A tryptophan, flanked by leucines and a methionine on neighbouring stretches of strand, is the landmark of this site on a Uma2 family endonuclease from a Chloroflexaceae bacterium. The binder is a 67-residue minibinder. All structures and binding effects here are computed, not measured in a laboratory.

Target: MAALTEHDLDQLIYDRSVRLLMLRGGRTLWEAAPSPLHQMVIDEIRTSIRPTAQRSDASGCGCYHLSDVYIRLPDESLVRPDIAIFGEQPPRQRQALTLVPAAIIEIISPHYETKDLEELPPVYLANGIADILVIDADQRQATHFRSSGTTRFPIPATIDFECGCCCTVHG

Starting binder: MKVTNDDFTQITKIMMAILKEEPGISEEELFEKAYAEYQRQNGGKSEITKRVFRIIFKMILFAIRLL

This is the structural model for those sequences.
């Protein structure tokens, strides 16, 4: 959990670098925009997203993915996951997406571990997202949340998602 | 002075309650009512200045408009 000083707010406004998430009941969380290192990890993971080897569909990946976009979930929560994977192409629009991701990947940054491991995964699962992957690059661990259960394993790893996509995490 | 998720949550709940009662309220009227209610709820002793409150208010309003 992080606290913002007045100096931090002045700097973040100047940089336009603060984002809010809104969960049910008005619970509101802030987060800073990703650091360059955080963005490099996101980029590396996104480059690896592809259909799993078991898929018979060779026409192209229904594995669309976006980073750092607002999504309005069915329960009216407003979230901004590091990576969202979609089974179909998201619409070209300026508003927050309402298309429910097939999978979400969060990369832990300092001060936000509770959000990424405790608060958000249950929200995502309750909204019909089948796979939530949380990456802790410092501990070199991944946690994979599904409605059937949660697993934890070391990285690097390749992770298969229910939607028929996979990704590779090096850390 | 430090601003936390609890501060953001308190202000969000205040703003949403006002918007529910007065959906056509102007932004400036919403701000003044939200700030007054925020001060009332904290007994006027919050370290958050009116300037900082306006910053937080605008961030929350932007997020509300995405709902």
């Amino acid at each position: 959990m992080a606290a913002l000083t007045e100096h931090d707010l002045d700097q973040l406004i100047y940089d336009r670098s603060v984002r809010l998430l809104m969960l049910r009941g008005g619970r509101t969380l802030w987060e800073a925009a990703p650091s360059p290192l955080h963005q490099m990890v996101i980029d590396e993971i996104r480059t690896s997203i592809r259909p799993t080897a078991q898929r018979s569909d060779a026409s192209g990946c229904g594995c669309y993915h976006l980073s750092d976009v607002y999504i309005r979930l069915p329960d009216e929560s407003l979230v901004r996951p590091d990576i969202a994977i979609f089974g179909e192409q998201p619409p070209r629009q300026r508003q927050a997406l309402t298309l429910v991701p097939a999978a979400i990947i969060e990369i832990i940054s300092p001060h936000y571990e509770t959000k990424d491991l405790e608060e958000l995964p249950p929200v995502y699962l309750a909204n019909g997202i089948a796979d939530i992957l949380v990456i802790d690059a410092d501990q070199r661990q991944a946690t994979h949340f599904r409605s059937s259960g949660t697993t934890r394993f070391p990285i690097p790893a390749t992770i298969d998602f229910e939607c028929g996509c996979c990704c590779t995490v090096h850390g | 002075m430090k601003v936390t998720n609890d501060d953001f949550t308190q202000i969000t709940k205040i703003m949403m309650a006002i918007l529910k009662e007065e959906p056509g309220i102007s932004e400036e009227e919403l701000f003044e009512k939200a700030y007054a209610e925020y001060q009332r709820q904290n007994g006027g002793k919050s370290e958050i200045t009116k300037r900082v409150f306006r910053i937080i208010f605008k961030m929350i309003l932007f997020a509300i408009r995405l709902l």

Each round alters the working design, the best binder so far, and is compared with it.

## Round 1: Ile60→Lys

Problem: Would Ile60→Lys, in helix 3, make the binder better?

Solution: Probably not; it looks worse. Ile60 rests against the target's Met22, while the lysine variant cannot be placed reliably. A charge likely suits this nonpolar neighbour poorly.

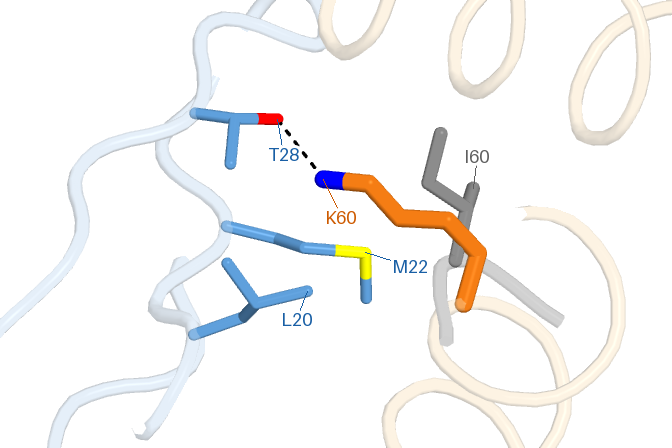
Ile60→Lys near target Leu20, Met22 and Thr28, with the old side chain gray, the new one orange and target residues blue. Each close-up shows one of several predicted models, with close polar atoms joined by dashes; the text counts only contacts that most of the models share.

## Round 2: Lys13→Ala

Problem: Is predicted binding diminished by Lys13→Ala, in helix 1?

Solution: Yes, it is diminished. Lys13 only grazes the target's Gly25 and Gly26, yet alanine leaves the binding mode uncertain. Reach toward that loop may matter.

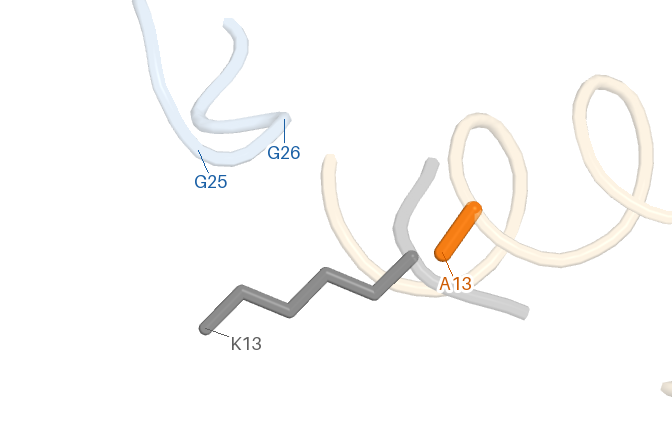
Lys13→Ala near target Gly25 and Gly26.

## Round 3: Met1→Tyr

Problem: Tell me if Met1→Tyr, at the binder's N-terminus, compromises modelled binding.

Solution: Yes, it does. Met1 lies against the target's Glu6, and tyrosine yields no dependable complex. A rigid ring may fit less easily than a flexible chain.

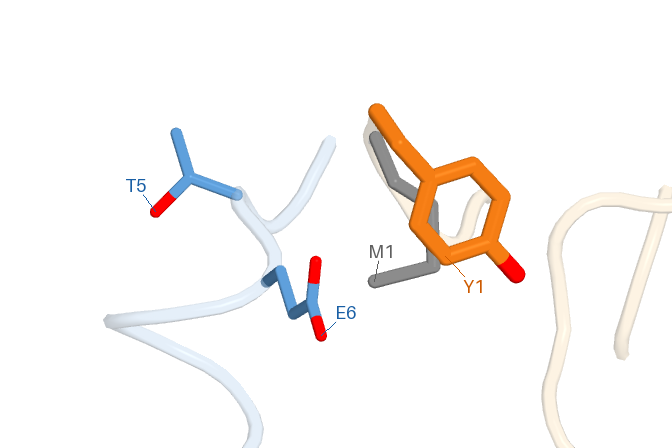
Met1→Tyr near target Thr5 and Glu6.

## Round 4: Lys13→Arg

Problem: Identify the impact of Lys13→Arg on binding strength.

Solution: Predicted strength increases. Where lysine merely brushes the target's glycine loop, arginine hydrogen-bonds to the Gly25 backbone. Its longer side chain, rich in hydrogen-bond donors, probably reaches that backbone more easily. Arg13 joins the working design.

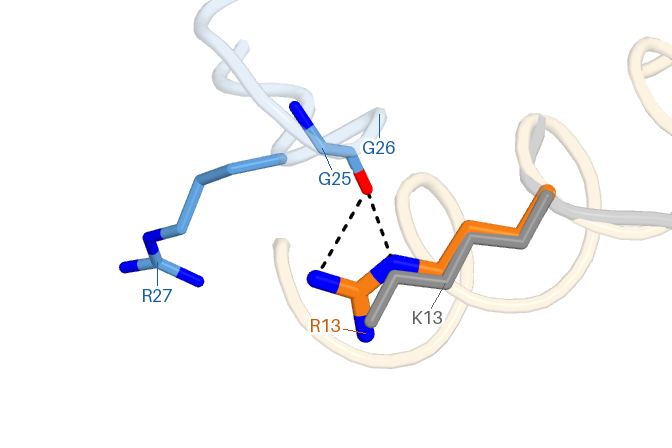
Lys13→Arg near target Gly25, Gly26 and Arg27.

## Round 5: Leu66→Phe

Problem: Would Leu66→Phe, in the C-terminal tail, make the binder better?

Solution: Probably not; it looks unchanged. Leucine sits against the target's Tyr70 and Leu78, whereas phenylalanine only skims Gln95. The binder's Phe8, Ile60 and Ala63 also lose some packing, so the contacts do not explain the tie. Leu66 stays.

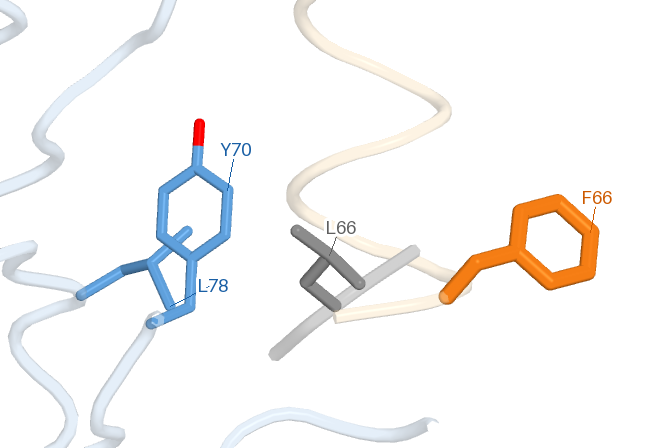
Leu66→Phe near target Tyr70 and Leu78.

## Round 6: Val3→Thr

Problem: Is predicted binding diminished by Val3→Thr, in the N-terminal loop?

Solution: Yes. Val3 makes a backbone-to-backbone hydrogen bond with the target's Leu4 and nestles against Leu9. With threonine, no reliable placement emerges. The two side chains are similar in shape, which points to the hydroxyl being unwelcome beside leucine.

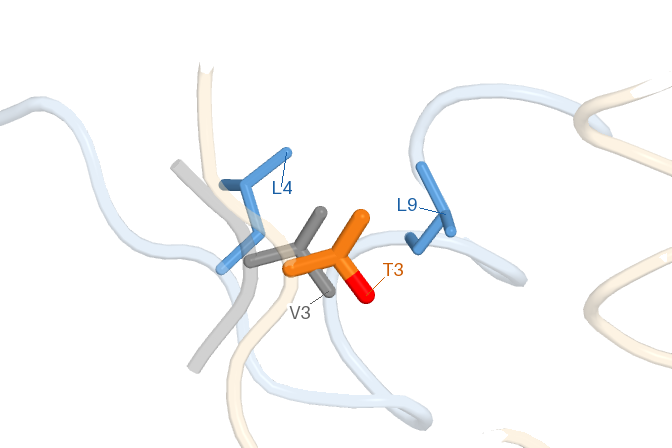
Val3→Thr near target Leu4 and Leu9.

## Round 7: Asn5→Leu

Problem: Tell me if Asn5→Leu, in helix 1, compromises modelled binding.

Solution: Yes, severely. Asn5 touches the target's Leu29 and hydrogen-bonds to the backbone of Trp30. Leucine's side chain cannot make that bond, which may be why the variant finds no convincing position.

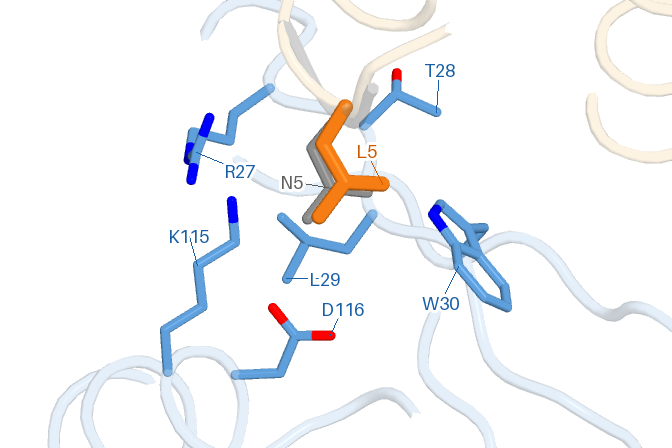
Asn5→Leu, with the variant laid onto the earlier pose, near target Leu29, Trp30 and Asp116.

## Round 8: Leu67→Lys

Problem: Identify the impact of Leu67→Lys, at the C-terminus, on binding strength.

Solution: Predicted strength increases greatly. The Leu67 backbone hydrogen-bonds to the target's Arg72. Lys67 instead pairs backbone to backbone with Ala96, and the binder's Leu66 takes over the Arg72 bond.

Farther away, the binder's Thr9 gains a hydrogen bond to target Arg27 and its Met16 meets Gly26, though its Phe8 leaves Leu4. The benefit seems to come from a reseated tail and helix rather than a contact made by lysine's charge. Lys67 is kept.

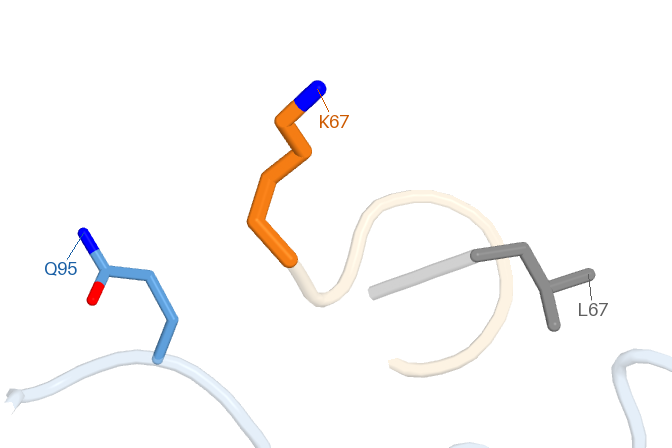
Leu67→Lys, with the old binder laid onto the new pose, near target Gln95.

## Round 9: Leu66→Phe

Problem: With Lys67 in place, would Leu66→Phe make the binder better?

Solution: Probably not; it looks about the same. Phenylalanine preserves leucine's contacts with the target's Tyr70, Leu78 and Arg72, and also reaches Ala96. Either hydrophobic side chain appears adequate, and Leu66 remains.

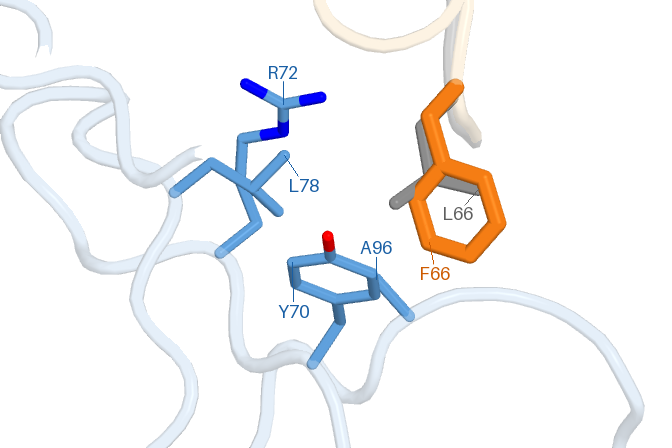
Leu66→Phe near target Tyr70, Arg72, Leu78 and Ala96.

## Round 10: Ala63→Pro

Problem: Is predicted binding diminished by Ala63→Pro, in helix 3?

Solution: Yes, sharply. Alanine touches the target's Met22, and proline adds Leu20. However, the contacts that the binder's Thr9, Met16 and Lys67 gained in round 8 vanish. Proline lacks the backbone NH a helix needs and probably distorts this end of the binder.

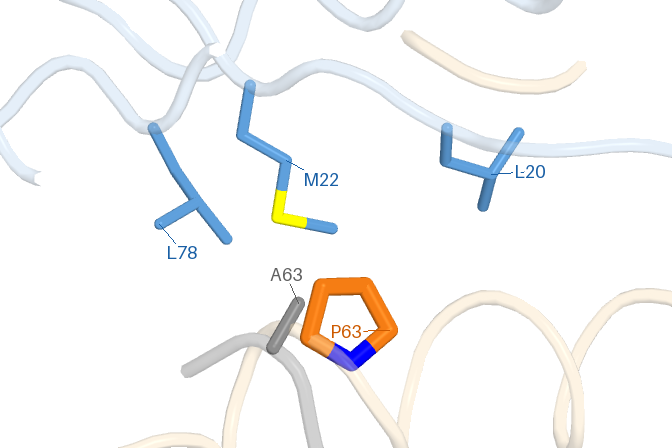
Ala63→Pro near target Leu20, Met22 and Leu78.

## Round 11: Ile64→Trp

Problem: Tell me if Ile64→Trp, late in helix 3, compromises modelled binding.

Solution: Yes, it is compromised. Both residues lean on the target's Met22, so the large ring finds no new partner. The contacts alone do not explain the decline.

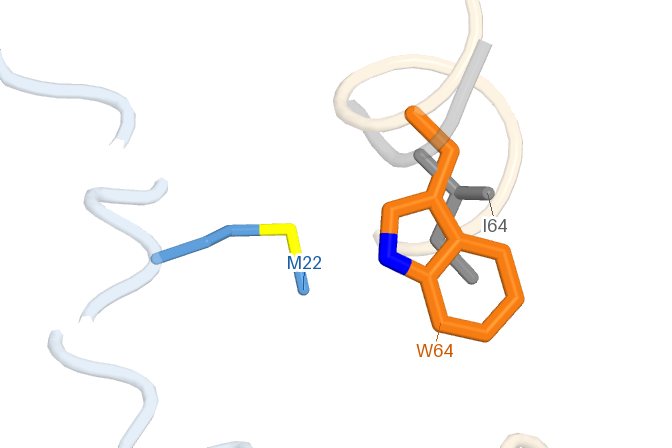
Ile64→Trp near target Met22.

## Round 12: Met59→Leu

Problem: Identify the impact of Met59→Leu, in helix 3, on binding strength.

Solution: Computed strength increases. Methionine touches the target's Ile13, Val18 and Leu20, while leucine here touches only the last two. Leucine is less flexible and favours helices, so it may settle into this hydrophobic patch at lower cost. Leu59 is carried forward.

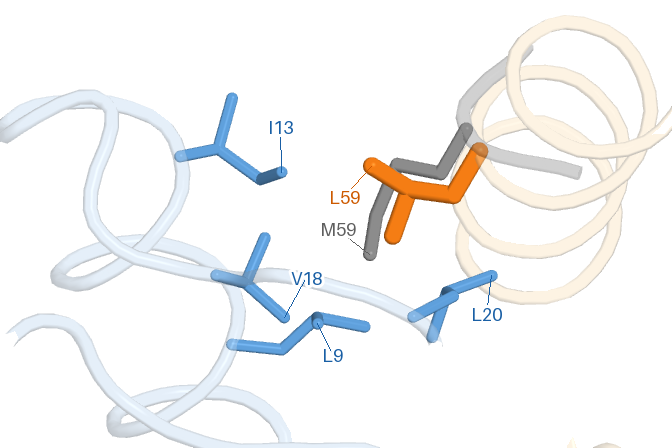
Met59→Leu near target Leu9, Ile13, Val18 and Leu20.

## Round 13: Ala63→Arg

Problem: Would Ala63→Arg make the binder better?

Solution: Probably not; it looks far worse. Alanine fits against the target's Met22, but arginine gives no trustworthy complex. A long, charged side chain is likely hard to house on this nonpolar surface.

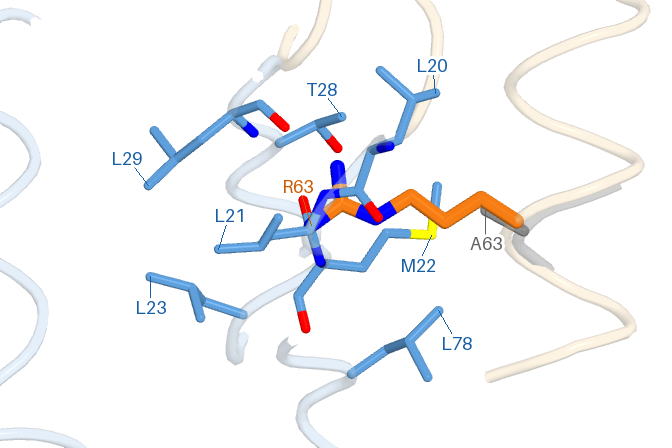
Ala63→Arg, with the variant laid onto the earlier pose, near target Leu20, Met22 and Leu78.

## Round 14: Ile55→Lys

Problem: Is predicted binding diminished by Ile55→Lys, in helix 3?

Solution: No, it is about the same. Isoleucine contacts the target's Leu9 and Ile13. Lysine keeps Ile13 and forms salt bridges with Glu6 and Asp10, but the binder's Arg51 loses its own bridge to Asp10, and other contacts come and go. Gains and losses seem to cancel, and Ile55 stays.

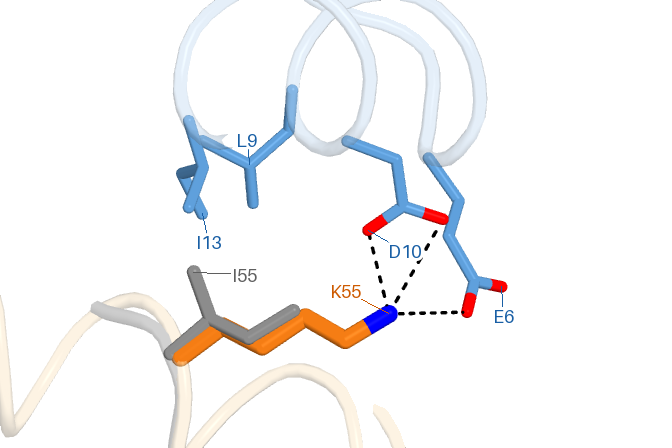
Ile55→Lys near target Glu6, Leu9, Asp10 and Ile13.

## Round 15: Arg51→Tyr

Problem: Tell me if Arg51→Tyr, in helix 3, compromises modelled binding.

Solution: Yes, it does. Arginine's salt bridges to the target's Glu6 and Asp10 give way to a hydrogen bond with Asp10, and the binder's Lys2 slips off target Thr5. A neutral hydroxyl is probably a poor substitute for positive charge beside these acids.

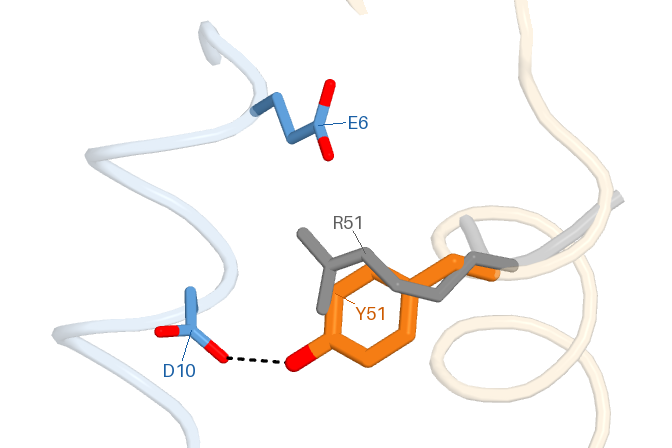
Arg51→Tyr near target Glu6 and Asp10.

## Round 16: Ile64→Val

Problem: Identify the impact of Ile64→Val on binding strength.

Solution: Predicted strength decreases. Valine still touches the target's Met22, while the binder's Lys67 gains Gln95 and its Met16 loses Gly26. Since both a larger and a smaller residue fare worse, isoleucine may be the closest fit of the three.

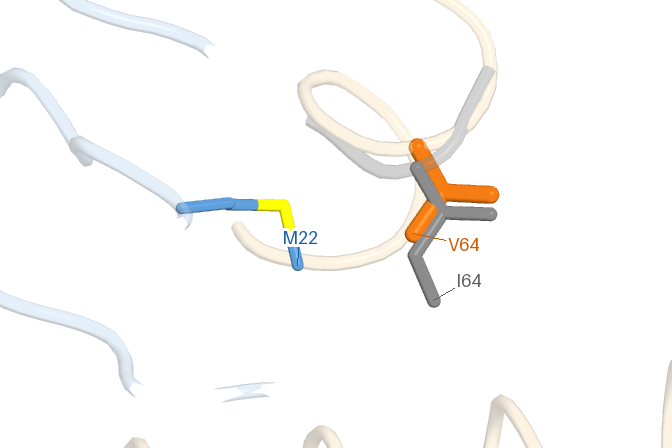
Ile64→Val near target Met22.

## Round 17: Ala63→Thr and Leu66→Phe

Problem: Would Ala63→Thr together with Leu66→Phe make the binder better?

Solution: Probably, yes. Threonine extends alanine's contact with the target's Met22 to Leu20, plausibly without proline's disruption or arginine's bulk. Phenylalanine keeps leucine's partners and adds target Ala96. Phe66 alone made little difference in earlier designs, but Thr63 is never tested alone, so the credit belongs to the pair. Both are kept.

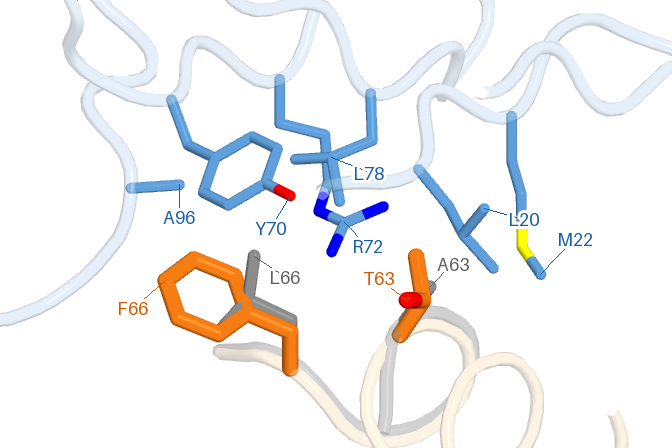
Ala63→Thr and Leu66→Phe near target Leu20, Met22, Tyr70, Arg72, Leu78 and Ala96.

## Round 18: Arg13→Lys

Problem: Is predicted binding diminished by Arg13→Lys?

Solution: Yes. Arginine hydrogen-bonds to the target's Gly25 backbone and lies against Gly26, whereas lysine hardly reaches Gly25. As in round 4, positive charge alone seems insufficient. Arg13 stays.

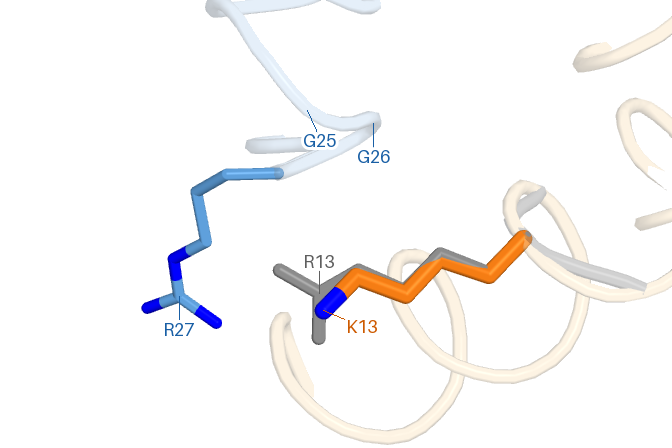
Arg13→Lys near target Gly25, Gly26 and Arg27.

## What this target wants

The best design comes from round 17 and carries Lys13→Arg, Met59→Leu, Ala63→Thr, Leu66→Phe and Leu67→Lys. It is predicted to bind far better than the starting binder, with a confidently modelled interface.

Final binder: MKVTNDDFTQITRIMMAILKEEPGISEEELFEKAYAEYQRQNGGKSEITKRVFRIIFKLILFTIRFK

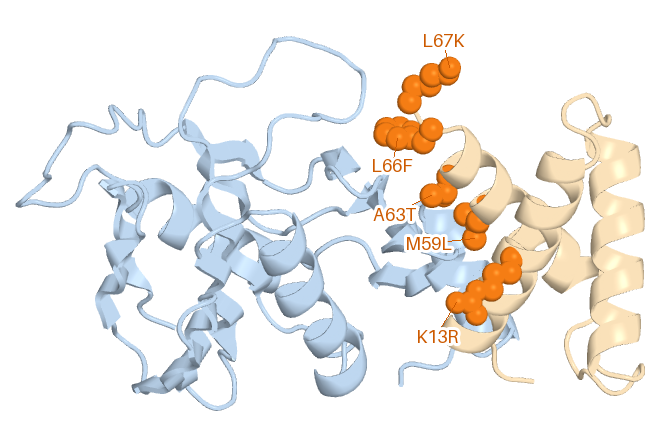
The final complex, with the target pale blue, the binder pale orange and side chains that differ from the start as orange spheres.

Along helix 1, the predictions favor hydrogen bonds to the target's backbone: binder Asn5 to Trp30, and binder Arg13 to Gly25. Between them, the binder's Phe8, Thr9 and Thr12, never varied, meet the target's strands around Thr28. At the N-terminus, Met1 and nonpolar Val3 outperform the alternatives tried.

On helix 3, they favor positive Arg51 opposite the target's Glu6 and Asp10, then medium-sized aliphatic Leu59, Ile60 and Ile64 over the target's Val18, Leu20 and Met22. Binder position 55 accepts isoleucine or lysine, and position 63 suits a small, uncharged residue, best as threonine paired with Phe66. The tail does best with a hydrophobic residue at 66, against target Tyr70 and Leu78, followed by Lys67.

The predictions argue against charge at binder positions 60 and 63, proline at 63, resizing Ile64, and giving up the polar contacts at 5, 13 and 51.